# A helical minibinder against an HNH nuclease domain-containing protein

The starting design is an 88-residue minibinder that lays two helices against its target, an HNH nuclease domain-containing protein from Microbacteriaceae. Each effect reported here is judged from a predicted interface, so structures and outcomes alike are computed, not measured.

Target sequence: MIGPKVAQPTASEELRAYALVLERDEERCQRCWRGAVVHRDHRQNRSQGGLTLASNLHLLCPECHEWKTDNGPDAWHDGWGVPGWARPAEYPARRWLRTQVGTLRQAWVLLDDDGGWREISADEARRRMEGGGG

Starting design: NARETLEHLAQESKDAEEFAEELLEKTKDHRKKVKEWKKKGGKDKGEKDRLKQEAAQLKAEMDILVDIVKKLGKAFKKYTKQAKKEAQ

Folding the sequences together gives this model.
Amino acid sequence: MIGPKVAQPTASEELRAYALVLERDEERCQRCWRGAVVHRDHRQNRSQGGLTLASNLHLLCPECHEWKTDNGPDAWHDGWGVPGWARPAEYPARRWLRTQVGTLRQAWVLLDDDGGWREISADEARRRMEGGGG
Amino acid sequence: NARETLEHLAQESKDAEEFAEELLEKTKDHRKKVKEWKKKGGKDKGEKDRLKQEAAQLKAEMDILVDIVKKLGKAFKKYTKQAKKEAQ
């Protein structure tokens, strides 16, 4: 699988990504939805080449961040992390989506670098996670 | 109009039912893990900590489900009244 190398973001682009994610994720933990202290978590670890771009970021509270750190492959398969071989913008994420009346439903999405997302089916998510690269 | 919103609410209720069913299955699996951990003597501290984390997450999801159900209930009441007004 060969694709163009993603350019390293500038410091300005990283600050933009942090701001987009704070707004996109409504300042809430994306796993437990608590509004307590949240951190900008790199879905793919920086040690694995994960970039500070909105597609590679989500907000997690300290407890869910610790869970993700302690449970690597389970976190990937549950939609809270990205393995080193995958591209974050092409690897499924779980998140809560607002409904028409302001409630929540949980969904699979692909995150982009402009603070947006696109919903995908659970079958599409499974196919992407099984190493097909999407 | 209120009729269209009621149709959306019906779909949201089905989504909430699916979430509730998945949460029930996760809870049953959690109880099986706790039972197995106790059967092995209850001395694996690492597994105990993982089970505690799992229970906390299940509780958080339960709280989300409760909130969803409450908001859906309020929305159904509101738009049922509005639909009656629009029909008159």
């Amino acid at each position: 699988m060969i694709g163009p190398k993603v350019a390293q973001p500038t410091a300005s682009e990283e600050l933009r990504a942090y701001a987009l994610v704070l707004e996109r994720d409504e300042e809430r933990c994306q796993r437990c939805w608590r509004g307590a202290v949240v951190h900008r978590d790199h879905r793919q670890n920086r040690s694995q080449g994960g970039l500070t771009l909105a597609s590679n970021l989500h907000l997690l509270c300290p407890e869910c961040h610790e869970w993700k750190t302690d449970n690597g492959p389970d976190a990937w398969h549950d939609g809270w992390g990205v393995p080193g071989w995958a591209r974050p913008a092409e690897y499924p994420a779980r998140r809560w989506l607002r409904t028409q009346v302001g409630t929540l439903r949980q969904a699979w999405v692909l995150l982009d670098d402009d603070g947006g997302w696109r919903e995908i089916s659970a079958d599409e998510a499974r196919r992407r996670m099984e190493g097909g690269g999407g | 109009n209120a009729r269209e919103t009621l149709e959306h609410l019906a779909q949201e209720s089905k989504d909430a039912e699916e979430f509730a069913e998945e949460l029930l299955e996760k809870t049953k699996d959690h109880r099986k893990k706790v039972k197995e951990w106790k059967k092995k003597g209850g001395k694996d501290k690492g597994e105990k900590d993982r089970l505690k984390q799992e229970a906390a997450q299940l509780k958080a999801e339960m709280d989300i489900l409760v909130d969803i159900v409450k908001k859906l209930g309020k929305a159904f009441k509101k738009y049922t009244k509005q639909a009656k007004k629009e029909a008159q």

On binder helix 1, L9 rests against target V101, E12 hydrogen-bonds to target T99 and T103, and F19 meets target W96. On helix 2, Q57 and A60 lie along a target loop at R31 and C32, while I64 touches target W33 and W96. Binder K71 leans on target T103, near the like charge of target R98.

## The threonine pair, the C32 loop and an acidic helix

Round 1 makes the substitution E12D in helix 1, and the predicted effect is positive. Aspartate keeps the charge on a side chain one carbon shorter. It still touches target T99 but loses both threonine hydrogen bonds, so the contacts do not explain the gain. This variant becomes the template, the running best on which further substitutions are made.

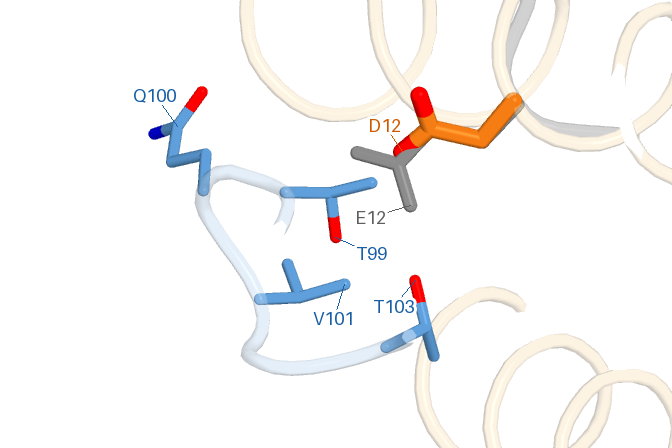
E12D beside target T99, Q100, V101 and T103, with the old side chain in gray, the new one in orange and target residues in blue. In every panel, a dashed line is a polar contact in that particular model; the text counts only contacts that most of the models share.

In round 2, A60V in helix 2 is predicted to weaken binding greatly. Alanine fits against target C32, whereas with valine the binder cannot be placed reliably. There is probably too little room here for a branched side chain, and the template keeps alanine.

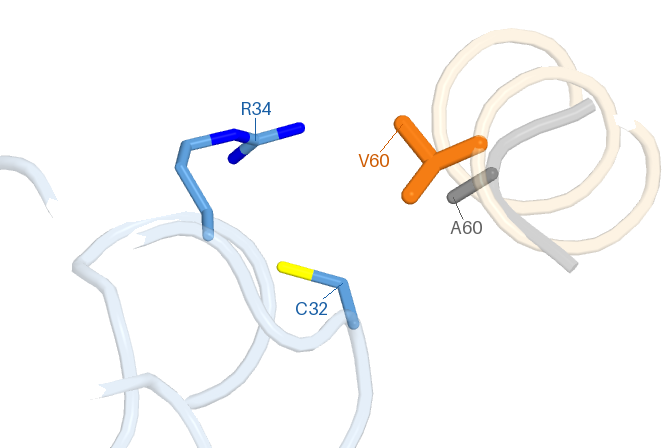
A60V with target C32 and R34.

D49K, in round 3, has a positive predicted effect. The aspartate, early in helix 2, has no lasting partner on the target, but lysine reaches E66 on a target helix and forms a salt bridge. A long, positive side chain plausibly suits this acidic surface, and K49 joins the template.

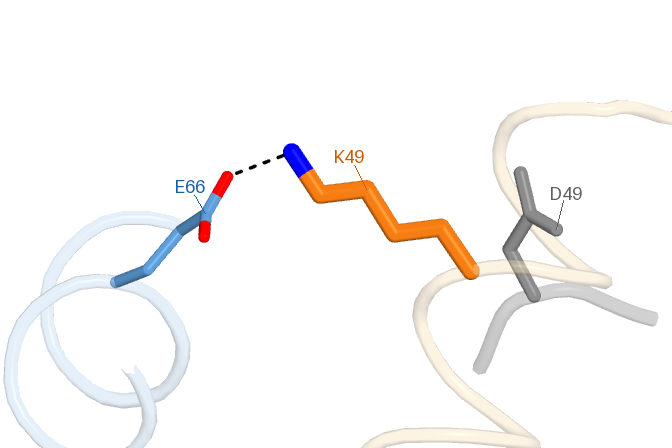
D49K with target E66.

## Along the face of helix 2

Round 4 tries I68L, with a strongly negative predicted effect. Isoleucine lies against target L104, while leucine meets the neighbouring T103 instead. On helix 1, L9 and D12 also lose their contacts with target V101 and T99, respectively. The two side chains are isomers, which suggests that a difference in shape disturbs the seating of both helices. The substitution is dropped.

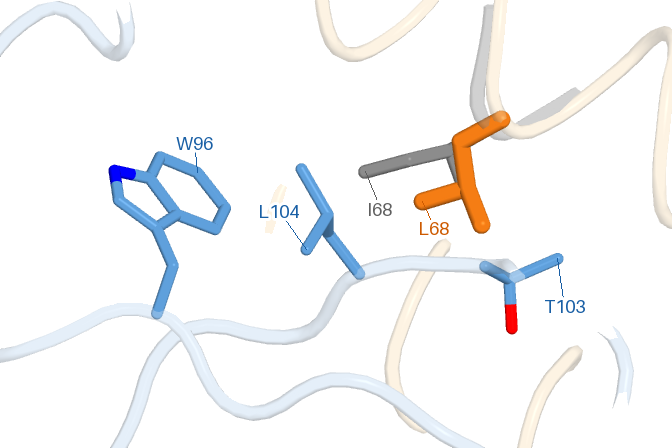
I68L among target W96, T103 and L104.

Round 5 combines K49Y/A60W/L72Y and is predicted to weaken binding severely. In the template these positions meet target E66, C32 and T103, respectively; the variant has no dependable bound arrangement. Crowding at position 60 would agree with round 2, but the lost charge and the larger residue at 72 may also contribute. None is kept.

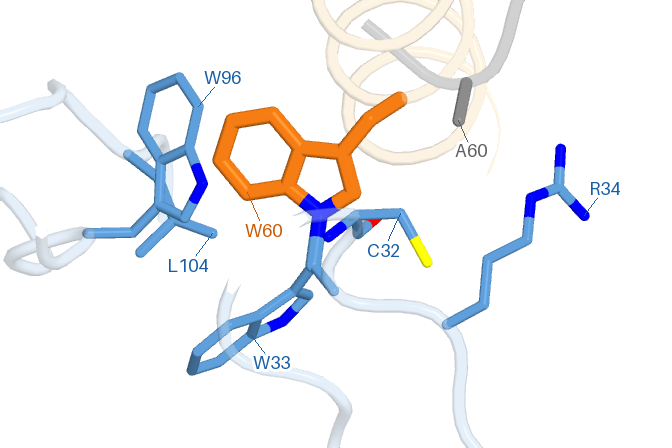
A60W with target C32, W33, R34, W96 and L104.

For I68N, in round 6, the predicted effect is large and positive. Asparagine trades isoleucine's nonpolar contact with target L104 for a hydrogen bond to that residue's backbone, and rests against target T103. Binder I64 now reaches target L104, and binder K71 leaves target T103 to bond with the backbone of G102. Leucine also touches T103 yet fares badly, so the likely advantage is the amide's ability to pair with a strand's backbone. N68 is carried forward.

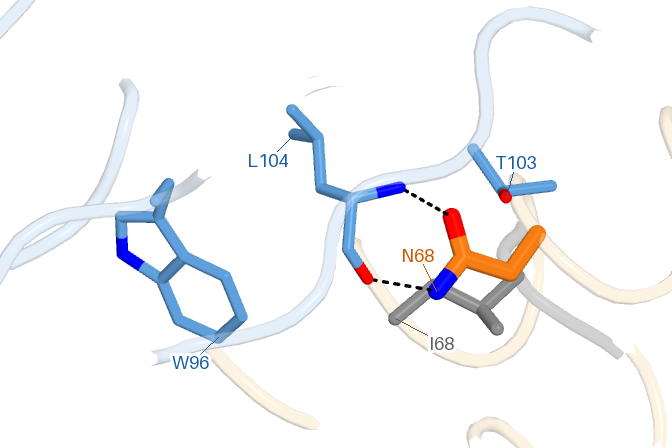
I68N among target W96, T103 and L104.

## The Q100 loop and the outer positions

Round 7 introduces T5M near the start of helix 1, and the predicted effect is neutral. Threonine only grazes target Q100 and V101. Methionine settles against Q100, while binder D12 gains a hydrogen bond to target T99 and contact with V101. These additions bring no evident benefit, and the template is unchanged.

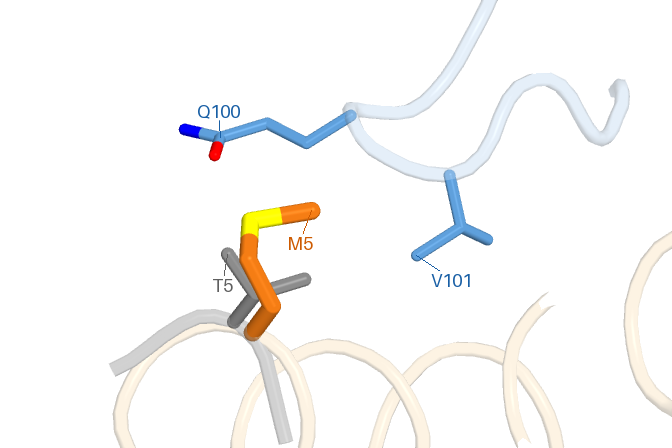
T5M beside target Q100 and V101.

G46K, in round 8, leaves predicted binding about where it is. Lysine generally favors a helix more than glycine does, but neither residue engages the target consistently from this part of helix 2. The template retains glycine.

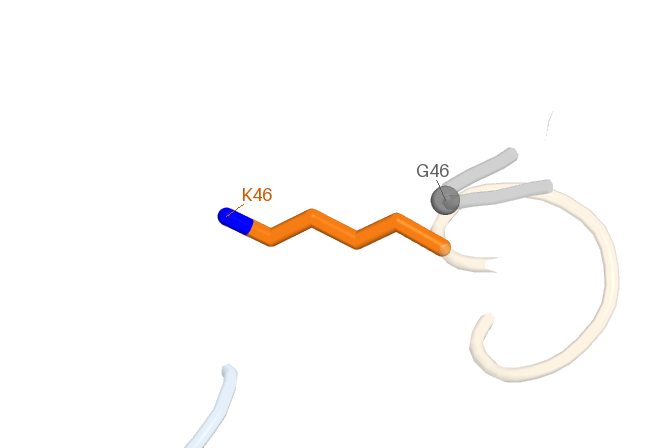
G46K, with no target residue near enough to be drawn.

Round 9 brings together A60N/K71Y/L72S, and the predicted effect is strongly negative. Position 60 exchanges its fit against target C32 for a hydrogen bond to R34. Y71 removes the like-charge pairing with target R98, lies against T103, and bonds to the backbone of V101 instead of G102. S72 keeps little of leucine's contact with target T103.

Elsewhere, binder H8 meets target Q100 and binder D12 bonds to target T99 and T103, while binder A75 parts from target V101. The new hydrogen bonds may fail to repay the lost nonpolar packing, though no single substitution can be blamed. The template stands.

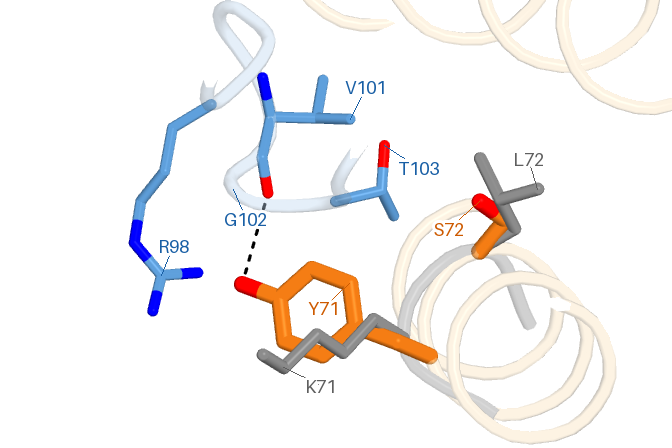
K71Y/L72S with target R98, V101, G102 and T103.

## Facing the target from T99 to T103

In round 10, D12S/F19M/L72P is predicted to weaken binding. Serine gives up aspartate's contact with target T99 and only brushes V101 and T103. M19 still meets target W96, and P72 still meets target T103. Binder H8 again gains target Q100 as binder A75 loses target V101. Proline may strain helix 2, and methionine lacks an aromatic face for the tryptophan, but these possible costs cannot be separated. The set is discarded.

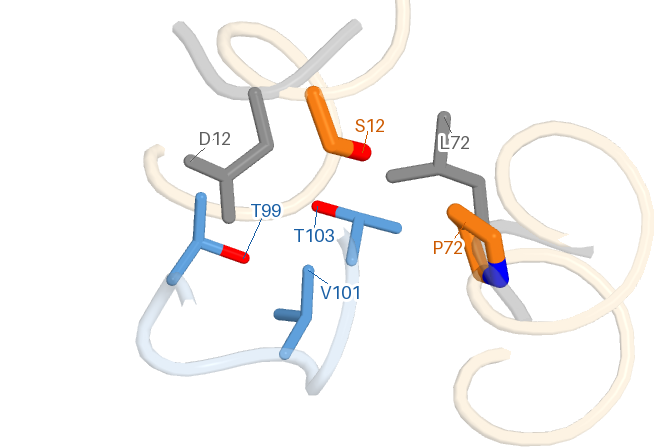
D12S/L72P with target T99, V101 and T103.

Round 11 tests D12N, with no appreciable predicted effect. Asparagine preserves the contact with target T99 and adds V101, which binder L9 relinquishes, while binder H8 picks up target Q100. A negative charge therefore seems dispensable at position 12. The template keeps D12.

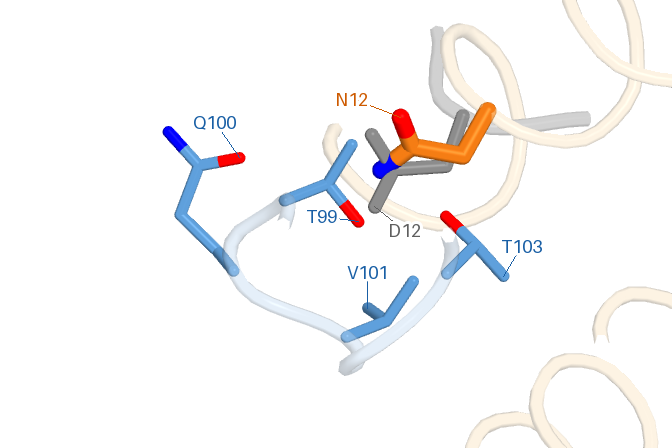
D12N beside target T99, Q100, V101 and T103.

T5M/L9V/G46K, in round 12, is predicted to strengthen binding. M5 lies against both target Q100 and V101, which threonine only skims. The smaller V9 maintains leucine's contact with V101, and K46 remains without a regular partner. Binder H8 touches and hydrogen-bonds to target Q100, and binder D12 gains a bond to target T99, although binder A75 loses target V101.

T5M and G46K are each neutral alone, so the gain could come from L9V or from the combination, perhaps through a closer fit of helix 1 to the loop. All three enter the template.

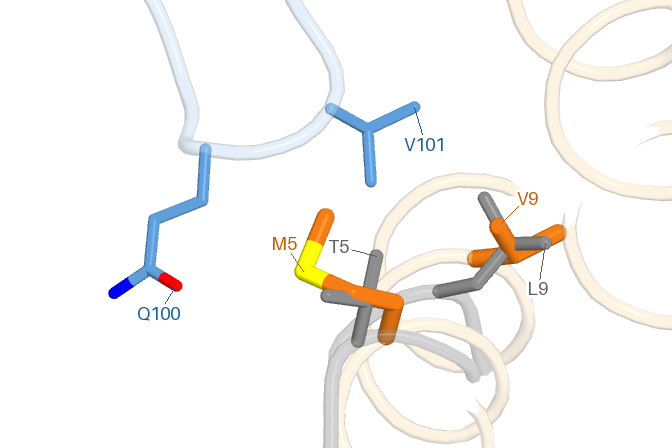
T5M/L9V beside target Q100 and V101.

## The tryptophan patch and its borders

Round 13 makes D12P/E61D/I64E, and the predicted effect is large and negative. In the template, D12 bonds to target T99 and T103, E61 hardly reaches target W96, and I64 nestles among target W33, W96 and L104. The variant yields no trustworthy placement to compare. A charge in that hydrophobic patch and a proline in helix 1 are both plausible causes, and the variant is set aside.

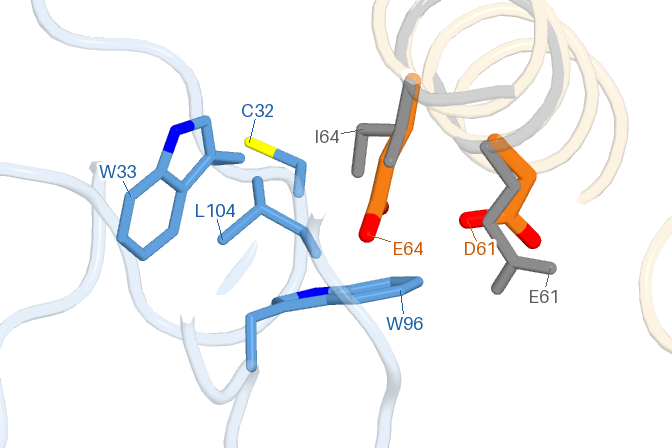
E61D/I64E laid onto the template's pose, with target C32, W33, W96 and L104.

With A16I in round 14, predicted binding is essentially unchanged. Alanine, on helix 1, makes no persistent contact, and isoleucine just reaches target T103. Binder N68 gains packing against target L104, but binder M5, K71 and L72 lose their respective links to target V101, G102 and T103. The changes may offset one another, and A16 stays.

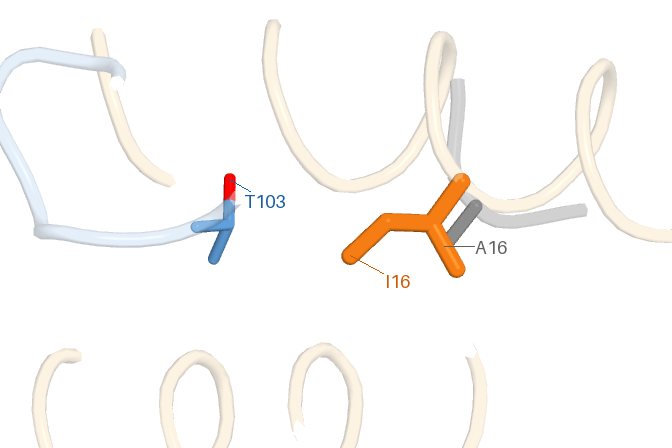
A16I with target T103.

Round 15 places A56E in helix 2, for a neutral predicted effect. A hydrogen bond from alanine's backbone to target R34 gives way to a salt bridge with the same arginine. One polar interaction apparently replaces another of similar worth, so the template is retained.

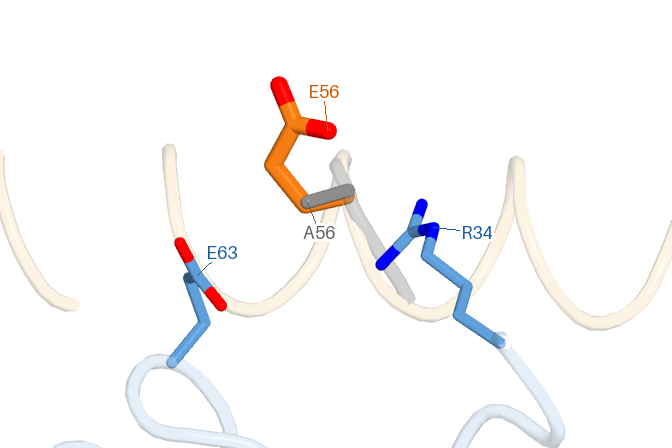
A56E with target R34 and E63.

In round 16, D15Y/T27A/F76M is predicted neither to strengthen nor to weaken binding. Aspartate has only a glancing contact with target R105, whereas tyrosine lies against it and bonds to the backbone of target Q106. Binder positions 27 and 76 have no stable target contact before or after. The contacts do not explain the lack of gain, and the set is not adopted.

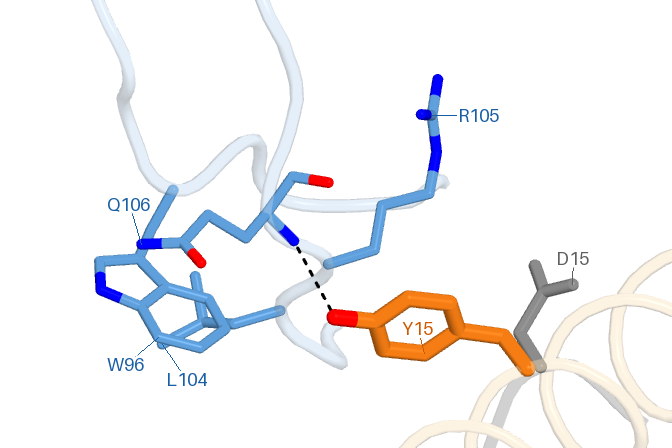
D15Y with target W96, L104, R105 and Q106.

## The interface as a whole

The best design overall is the template from round 12, which carries T5M/L9V/E12D/G46K/D49K/I68N. Its interface is modelled with confidence, and it is predicted to bind far more strongly than the starting design.

Final design: NAREMLEHVAQDSKDAEEFAEELLEKTKDHRKKVKEWKKKGGKDKKEKKRLKQEAAQLKAEMDILVDNVKKLGKAFKKYTKQAKKEAQ

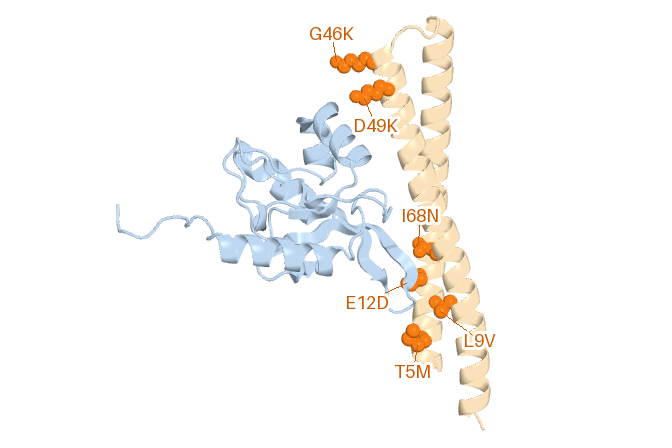
The whole final complex, with the target in pale blue, the binder in pale orange and side chains that differ from the start as orange spheres.

The predictions favor a binder with a hydrophobic centre, in which F19 meets target W96, I64 covers target W33, W96 and L104, and the small A60 fits against target C32. Beside this centre they favor asparagine at binder position 68, bonded to the backbone of target L104, and lysine at 49, paired with target E66 and D70. Binder Q53, A56 and Q57 add hydrogen bonds to target D70, R34 and R31, respectively, though the glutamines are untested. On helix 1, a short aspartate or asparagine at 12 suits target T99, while M5, H8 and V9 together fit the target's Q100–V101 loop.

The predictions argue against valine at binder position 60, and probably anything larger, and against leucine at 68. On the less certain evidence of combined substitutions, they also disfavor a charge at 64, proline within either helix, and replacing L72. Added contacts at the margins often make no predicted difference, while the largest gain from a single substitution comes with a hydrogen bond to the target's backbone next to the hydrophobic centre.